# Side-chain swaps in a minibinder against a JAB domain protein

The binder covered a surface of helices and loops on a JAB domain-containing protein from Micromonosporaceae. Part of this surface was a helix bearing valine, leucine and several charged residues, while the loops offered aromatic rings and backbone groups available for hydrogen bonding. The 93-residue minibinder met it mainly through a C-terminal helix and tail, helped by strands and loops.

Target sequence: MMSEYPSPAQLALVYAHAADAYPVECCGFIRASDVRRCVNVLDELHRARPAEYRTAATGYAFGVADLRELSDSFDSDDPVRVVYHSHPDVGAYFSAEDARYAVFEGQPVHPVDHLVVDATAEGVRGARLFRFDPAIGAYAAAATYDAPHPAVLP

Starting binder sequence: MADGDAGSVDVEVVIPADPDALPDVPPVSLDPAVEPADDPGTIVLEDGIRVSARDGALRVRARFDREPTPEEIARVVRFALAAKMQIRRARKR

Here is the predicted structure of the unmutated complex.
């Protein structure tokens, strides 16, 4: 059974964001009501402390206001359902780093699915959805999505 | 003259420093707004929530006009935890 989020229309918006942001990681939120593009502020952190922080090409971070909005959404009528980000040129894996910082003491930091988009110089290749599995205390693959539909192959 | 905050309640969440980590909240905020009158590392959000690093710990303080509900407290805790975890993810390894 397909996940309720992202819908095909929402996925198309996420793919557009990933393509526009390439070669840096994009990030954002999916609600029932919309898809919100967020600013990846990791290059700001990197410029401030380049020896300590990676760049937006290999990671993402939400600005404080966006992170507050995310955290507050779960008490609202329209909670964030999916947090998404893109991986330039490395595939749609939920990396060890993604997994390590999405879970704290066996619980998800936020009660959301994670969508990872595979972005390349030739375009978006697809995406994978990861959902927290309380039985194992970790995120696991829940769905796979194809690239934007190409013309019929030769 | 400051009576302080008649009826006001502060919720402060302190996320202790990892024994292996330096203070995690950088002077350059995730939001460019910087608290001008307080410690250089304090970020003040529109609703008055303060985020700072002190003594290696992340401190998130929220002021309420009355005793906050358990849900309001949980929201502050979730935000503080999320802020710490994303900063740790953003660091080089």
């Amino acid at each position: 059974m397909m996940s309720e989020y992202p819908s095909p229309a929402q996925l198309a918006l996420v793919y557009a964001h990933a393509a526009d942001a390439y070669p840096v990681e994009c990030c954002g939120f999916i609600r029932a009501s919309d898809v919100r593009r967020c600013v990846n502020v990791l290059d700001e952190l990197h410029r401030a402390r380049p020896a300590e922080y990676r760049t937006a090409a290999t990671g993402y971070a939400f600005g404080v206001a966006d992170l507050r909005e995310l955290s507050d959404s779960f008490d609202s009528d329209d909670p964030v359902r999916v947090v998404y980000h893109s991986h330039p040129d490395v595939g749609a894996y939920f990396s060890a780093e993604d997994a390590r910082y999405a879970v704290f003491e066996g619980q998800p930091v936020h009660p959301v699915d994670h969508l990872v988009v595979d972005a390349t110089a030739e375009g978006v290749r697809g995406a994978r959805l990861f959902r927290f599995d309380p039985a194992i205390g970790a995120y696991a693959a829940a769905a796979t999505y194809d690239a934007p539909h190409p013309a019929v192959l030769p | 003259m400051a009576d302080g905050d008649a009826g006001s309640v502060d919720v402060e969440v302190v996320i202790p420093a990892d024994p292996d980590a330096l203070p995690d909240v950088p002077p350059v905020s995730l939001d460019p707004a910087v608290e001008p009158a307080d410690d250089p590392g304090t970020i003040v959000l529109e609703d008055g929530i303060r985020v700072s690093a002190r003594d290696g710990a992340l401190r998130v303080r929220a002021r309420f006009d009355r005793e906050p509900t358990p849900e309001e407290i949980a929201r502050v805790v979730r935000f503080a935890l999320a802020a710490k975890m994303q900063i740790r993810r953003a660091r080089k390894r």

All structures and binding effects described here were predicted by computation, and none was measured in a laboratory. Each step made one or two swaps in the reference, meaning the best design up to that point.

## V28L

V28L scored about level with the reference and was not kept. Val28, in a binder loop, had no lasting contact with the target, whereas the longer leucine reached target Val64. Binder Ile87 meanwhile lost its contact with target Tyr53, so one hydrophobic contact may have offset the other.

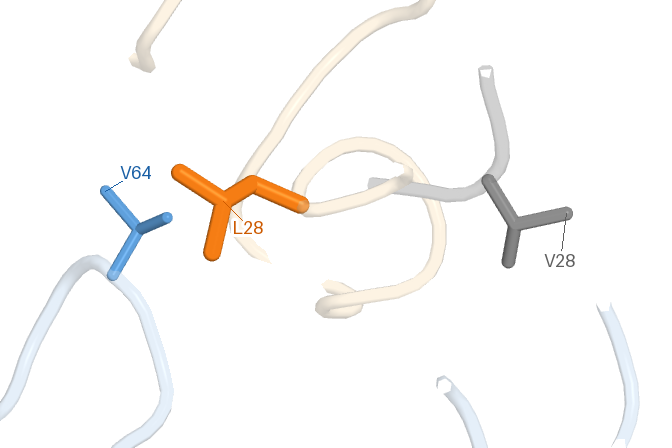
V28L beside target Val64, with the old binder laid onto the new pose, the old side chain gray, the new one orange and the target residue blue. Only one of the repeated predictions is pictured each time, with dashes for its possible hydrogen bonds; some don't hold up in repeat predictions, and the text doesn't count them.

## D47V + K92E

With D47V + K92E, predicted affinity hardly moved, and the reference stood. Binder loop residue Asp47 had formed a salt bridge with target Arg68, which valine only grazed. In the tail, Glu92 kept the backbone hydrogen bond to target Glu52 but lost the lysine's contacts with target Pro50 and Arg54. Bonds between backbones need no particular side chain, which may explain why the charge reversal was tolerated.

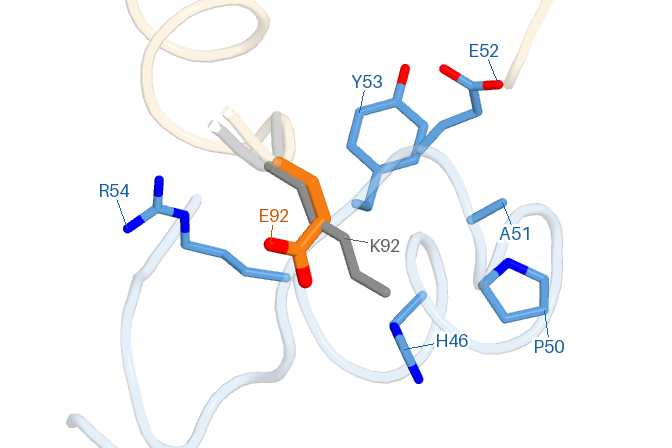
K92E with target His46 and the stretch from Pro50 to Arg54.

## R93E

R93E was neither superior nor inferior by the score and was set aside. The binder's last residue, Arg93, had sat near the similarly charged target Arg100. Glutamate removed that potential repulsion but found no stable partner. A new contact between binder Leu22 and target Phe104 brought no net benefit.

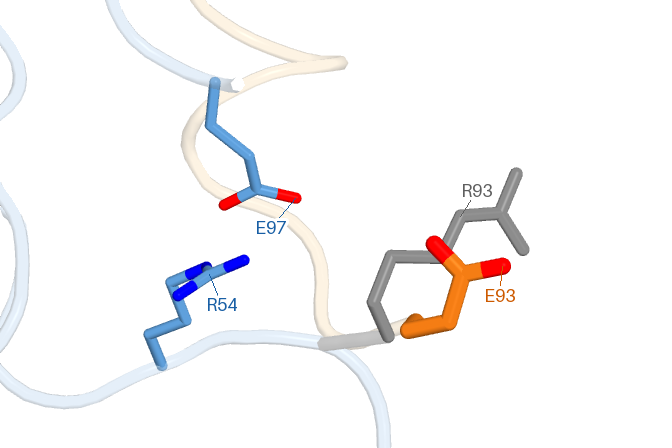
R93E with target Arg54 and Glu97.

## A90K

A90K was predicted to destabilize the complex severely and was rejected. At the end of the binder helix, Ala90 had rested against target Tyr53 while its backbone bonded to that of target Arg54. The lysine variant could not be placed reliably on the target. Such a close backbone approach probably left too little room for a long, charged side chain.

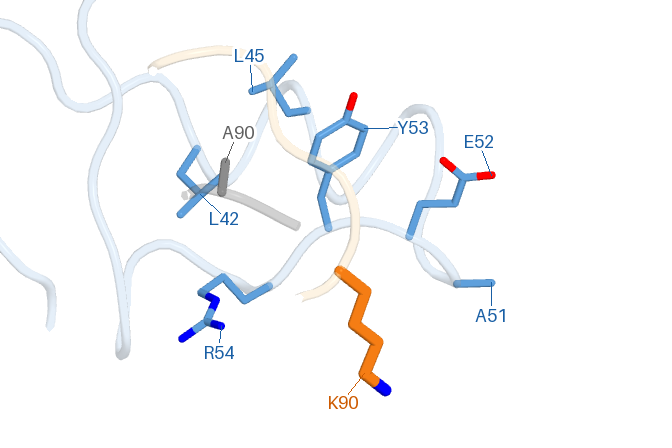
The A90K variant laid onto the earlier pose, near target Leu42, Leu45, Tyr53 and Arg54.

## P27K + F79W

P27K + F79W scored below the reference and was dropped. Binder loop position 27 made no consistent target contact with either residue. On the helix, Trp79 met the same target residues as phenylalanine had: Val64, Leu67, Arg68 and Ser71. Binder Leu45, however, lost touch with target Arg68. The larger ring may have fitted less well, or losing proline may have loosened the loop; this step could not separate the two.

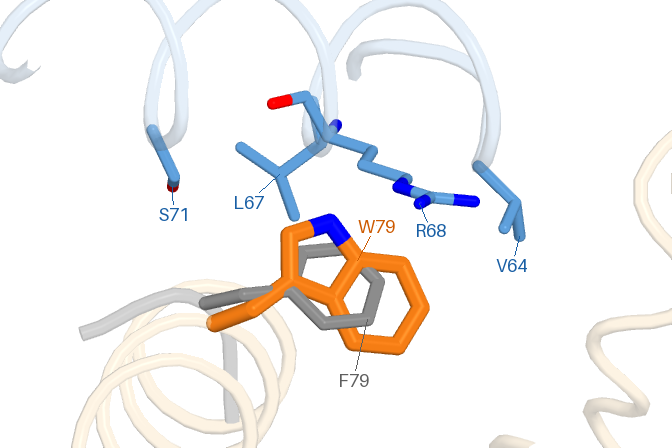
F79W against target Val64, Leu67, Arg68 and Ser71.

## R89V

R89V was expected to reduce affinity, so arginine stayed. From the binder helix, Arg89 had hydrogen-bonded to the backbone of target Tyr60 and lain against both that residue and target Tyr101. Valine touched target Glu97 and Tyr101 but no longer reached Tyr60. Its short side chain cannot donate a hydrogen bond, a likely source of the loss.

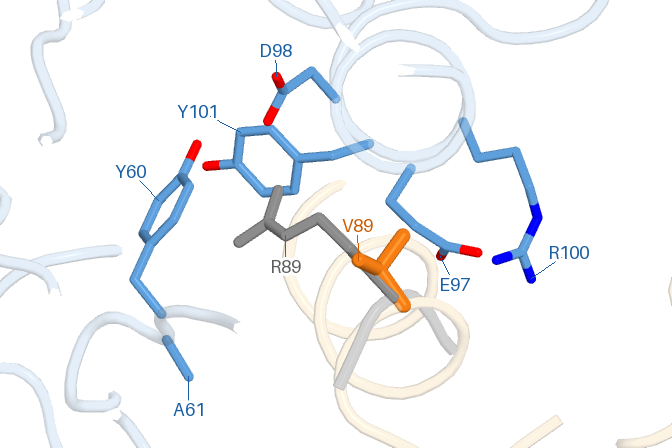
R89V among target residues including Tyr60, Glu97 and Tyr101.

## L22N + D24I

L22N + D24I left predicted stability essentially unchanged, and neither swap was retained. Both lay in a binder loop. Asn22 brushed target Phe104 and Glu105, where leucine had made no lasting contact, and Ile24 lost the aspartate's faint contact with target Tyr53. Neither position appeared to contribute much in this design.

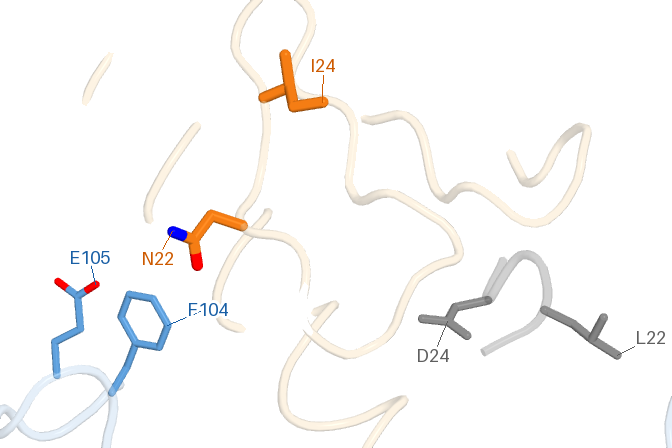
L22N and D24I with target Phe104 and Glu105, the old binder laid onto the new pose.

## A17V + F79Y

A17V + F79Y scored far above the reference and took its place. Binder Ala17 had made no stable target contact, but valine settled against target Phe104, a good match of branched hydrocarbon and aromatic ring. In the same loop, Leu22 also met Phe104, and Asp18 gained a backbone hydrogen bond to target Glu105.

On the helix, Tyr79 kept the contacts with target Leu67 and Arg68 but gave up those with Val64 and Ser71, and binder Ile43 and Leu45 lost their packing on the target. The newly engaged loop was a plausible source of the gain, although neither swap could be credited alone.

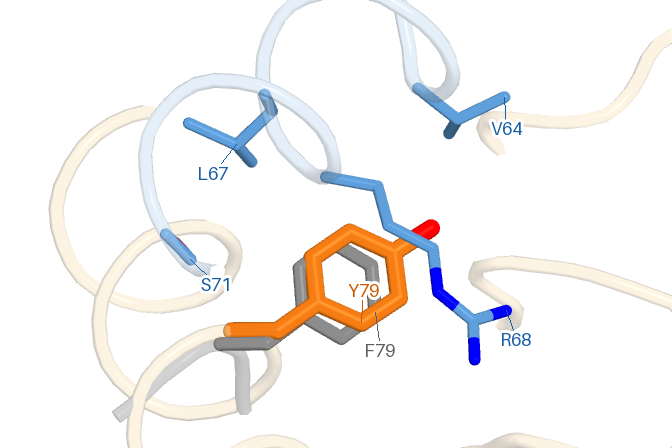
F79Y with target Val64, Leu67, Arg68 and Ser71.

## L81A + A82V

L81A + A82V was far inferior by the score to the new reference and was discarded. In the binder helix, Leu81 had leaned on target Phe104 and Ala82 on target Leu67. No dependable bound arrangement emerged for the variant. Shortening residue 81 may have left a gap, enlarging residue 82 may have caused crowding, or both.

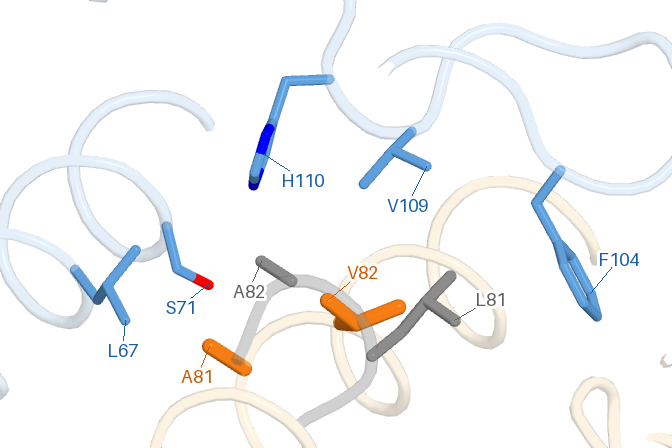
L81A and A82V with target Leu67, Ser71, Phe104, Val109 and His110.

## A83V

A83V was expected to reduce affinity sharply and was not adopted. Alanine and valine at this helix position both only skimmed target Leu67, so the local contacts did not explain the result. Farther away, binder Val17, Asp18 and Leu22 lost their hold on target Phe104 and Glu105. The extra bulk may have shifted the binder's own packing enough to dislodge that loop.

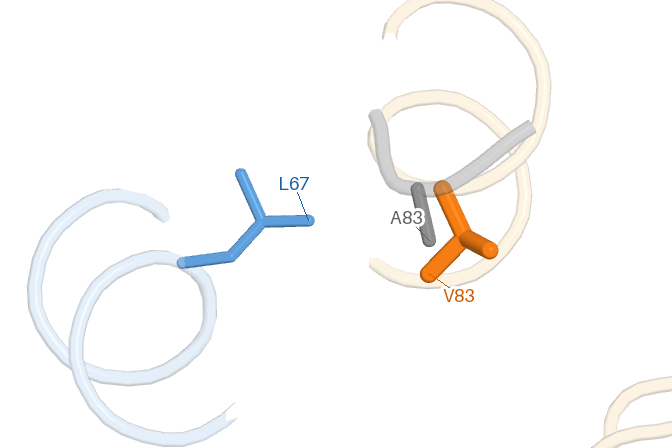
A83V beside target Leu67.

## Y79L

Y79L scored far below the reference, so tyrosine remained. Leucine still reached target Leu67 and Arg68 from the helix, but the binder loop again released target Phe104 and Glu105, and binder Glu71 came near the similarly charged target Asp75. Val17 was therefore not enough to secure the loop with leucine at 79. Tyrosine may have helped seat the binder in a way that suited both patches.

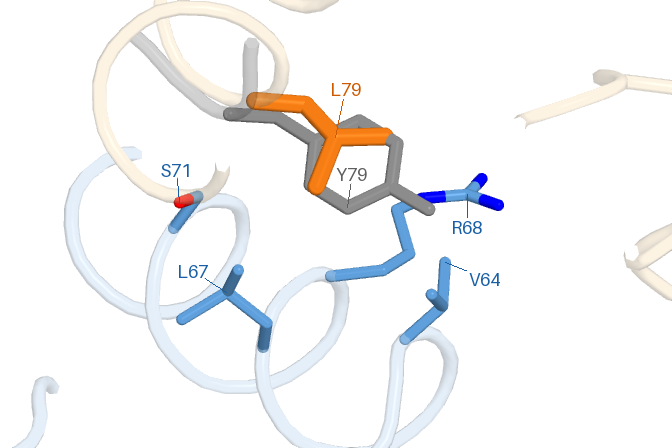
Y79L with target Val64, Leu67, Arg68 and Ser71.

## R88L

R88L was predicted to stabilize the complex, and this variant became the reference. Arg88, on the binder helix, had pressed against target Tyr101 while holding its positive charge near target Arg100. Leucine preserved the ring contact without the charge. Relief of repulsion probably explained the gain, which came despite the loss of binder Asp18's hydrogen bond to target Glu105.

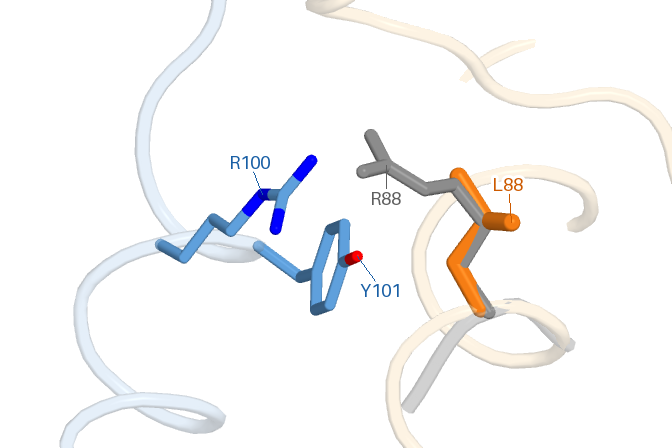
R88L beside target Arg100 and Tyr101.

## D20K + A83G

D20K + A83G scored on a par with the reference and went no further. Binder loop residue 20 bonded to target Arg100 through the backbone, whether it was aspartate or lysine. On the helix, Gly83 had only marginal contact with target Leu67, like alanine before it. Taken with the valine result, this suggested that position 83 needed to stay small.

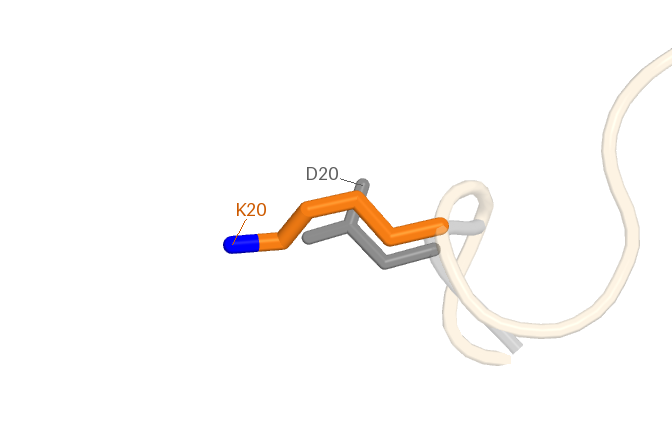
D20K, with no target residue near enough to be drawn.

## R75Y + K92R

R75Y + K92R made little difference to expected affinity, and the reference was retained. On the binder helix, tyrosine exchanged Arg75's salt bridge with target Asp75 for packing against target Ser71 and Asp72 and a hydrogen bond to the latter. In the tail, Arg92 preserved the lysine's contacts and added target Ala51. Binder Arg78 and Ala82 lost their target contacts, so gains and losses may have cancelled.

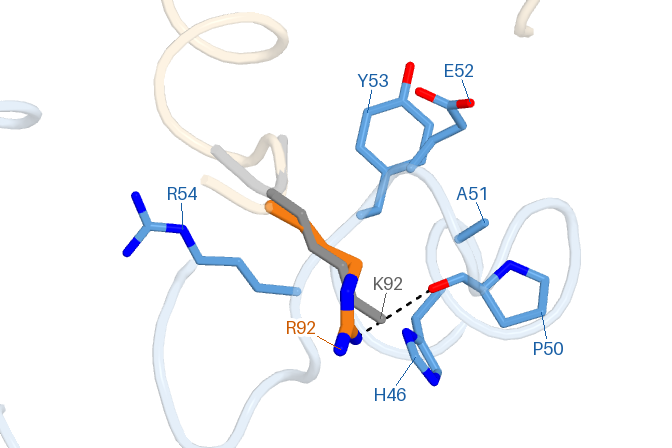
K92R with target His46 and the stretch from Pro50 to Arg54.

## L81V + R93M

By the score, L81V + R93M roughly tied with the reference, and it was not carried forward. On the binder helix, Val81 kept the contact with target Phe104 and added target Val109, suggesting that a somewhat smaller hydrophobic residue could serve. Met93 lost the terminal arginine's salt bridge with target Glu97 and found no replacement, with no evident net cost.

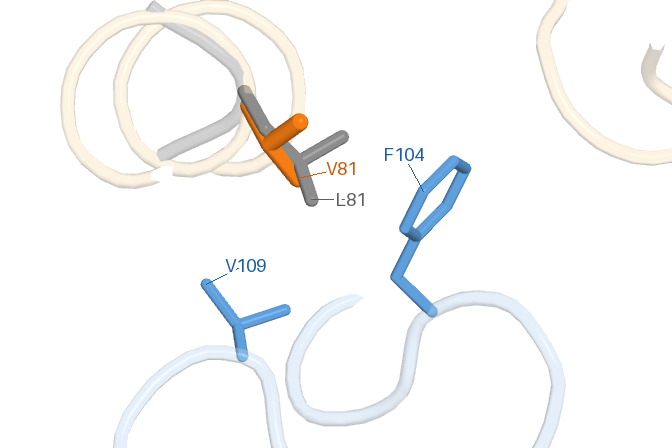
L81V beside target Phe104 and Val109.

## The design carrying A17V + F79Y + R88L

The best design carried A17V + F79Y + R88L. It scored far above the starting binder, and its interface was predicted with confidence.

Final binder sequence: MADGDAGSVDVEVVIPVDPDALPDVPPVSLDPAVEPADDPGTIVLEDGIRVSARDGALRVRARFDREPTPEEIARVVRYALAAKMQILRARKR

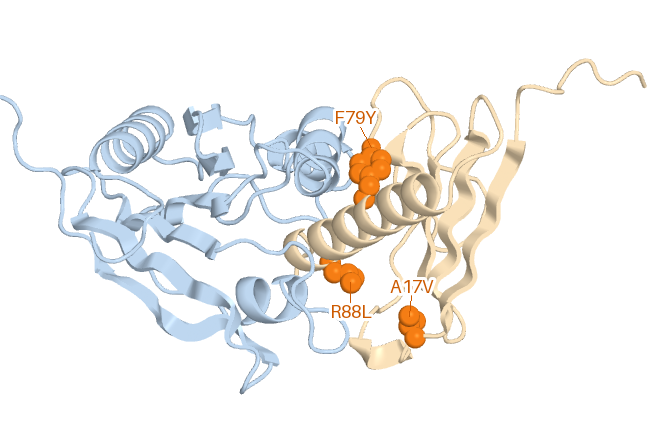
The whole final complex, with the target pale blue, the binder pale orange and the side chains from A17V, F79Y and R88L as orange spheres.

## What the predictions favored

The predictions favored a binder whose helix spanned two target patches. At target Leu67 and Arg68, the best designs placed tyrosine at binder position 79, with alanine at 82 and a small residue at 83. At target Tyr101, Phe104 and Val109, they presented hydrophobic side chains from helix positions 81, 85 and 88, supported by loop residues Val17 and Leu22.

Binder Gln86 and Arg89 supplied side chains able to hydrogen-bond to the target backbone, while the small Ala90 and tail residue 92 paired backbone to backbone with target Arg54 and Glu52. The side chains at 92 and 93 tolerated even charge reversal.

The predictions argued against added bulk at binder positions 83 and 90, leucine at 79, valine at 89, and a positive charge at 88 beside target Arg100. They also disfavored P27K + F79W and L81A + A82V as pairs, leaving open which swap in each was responsible.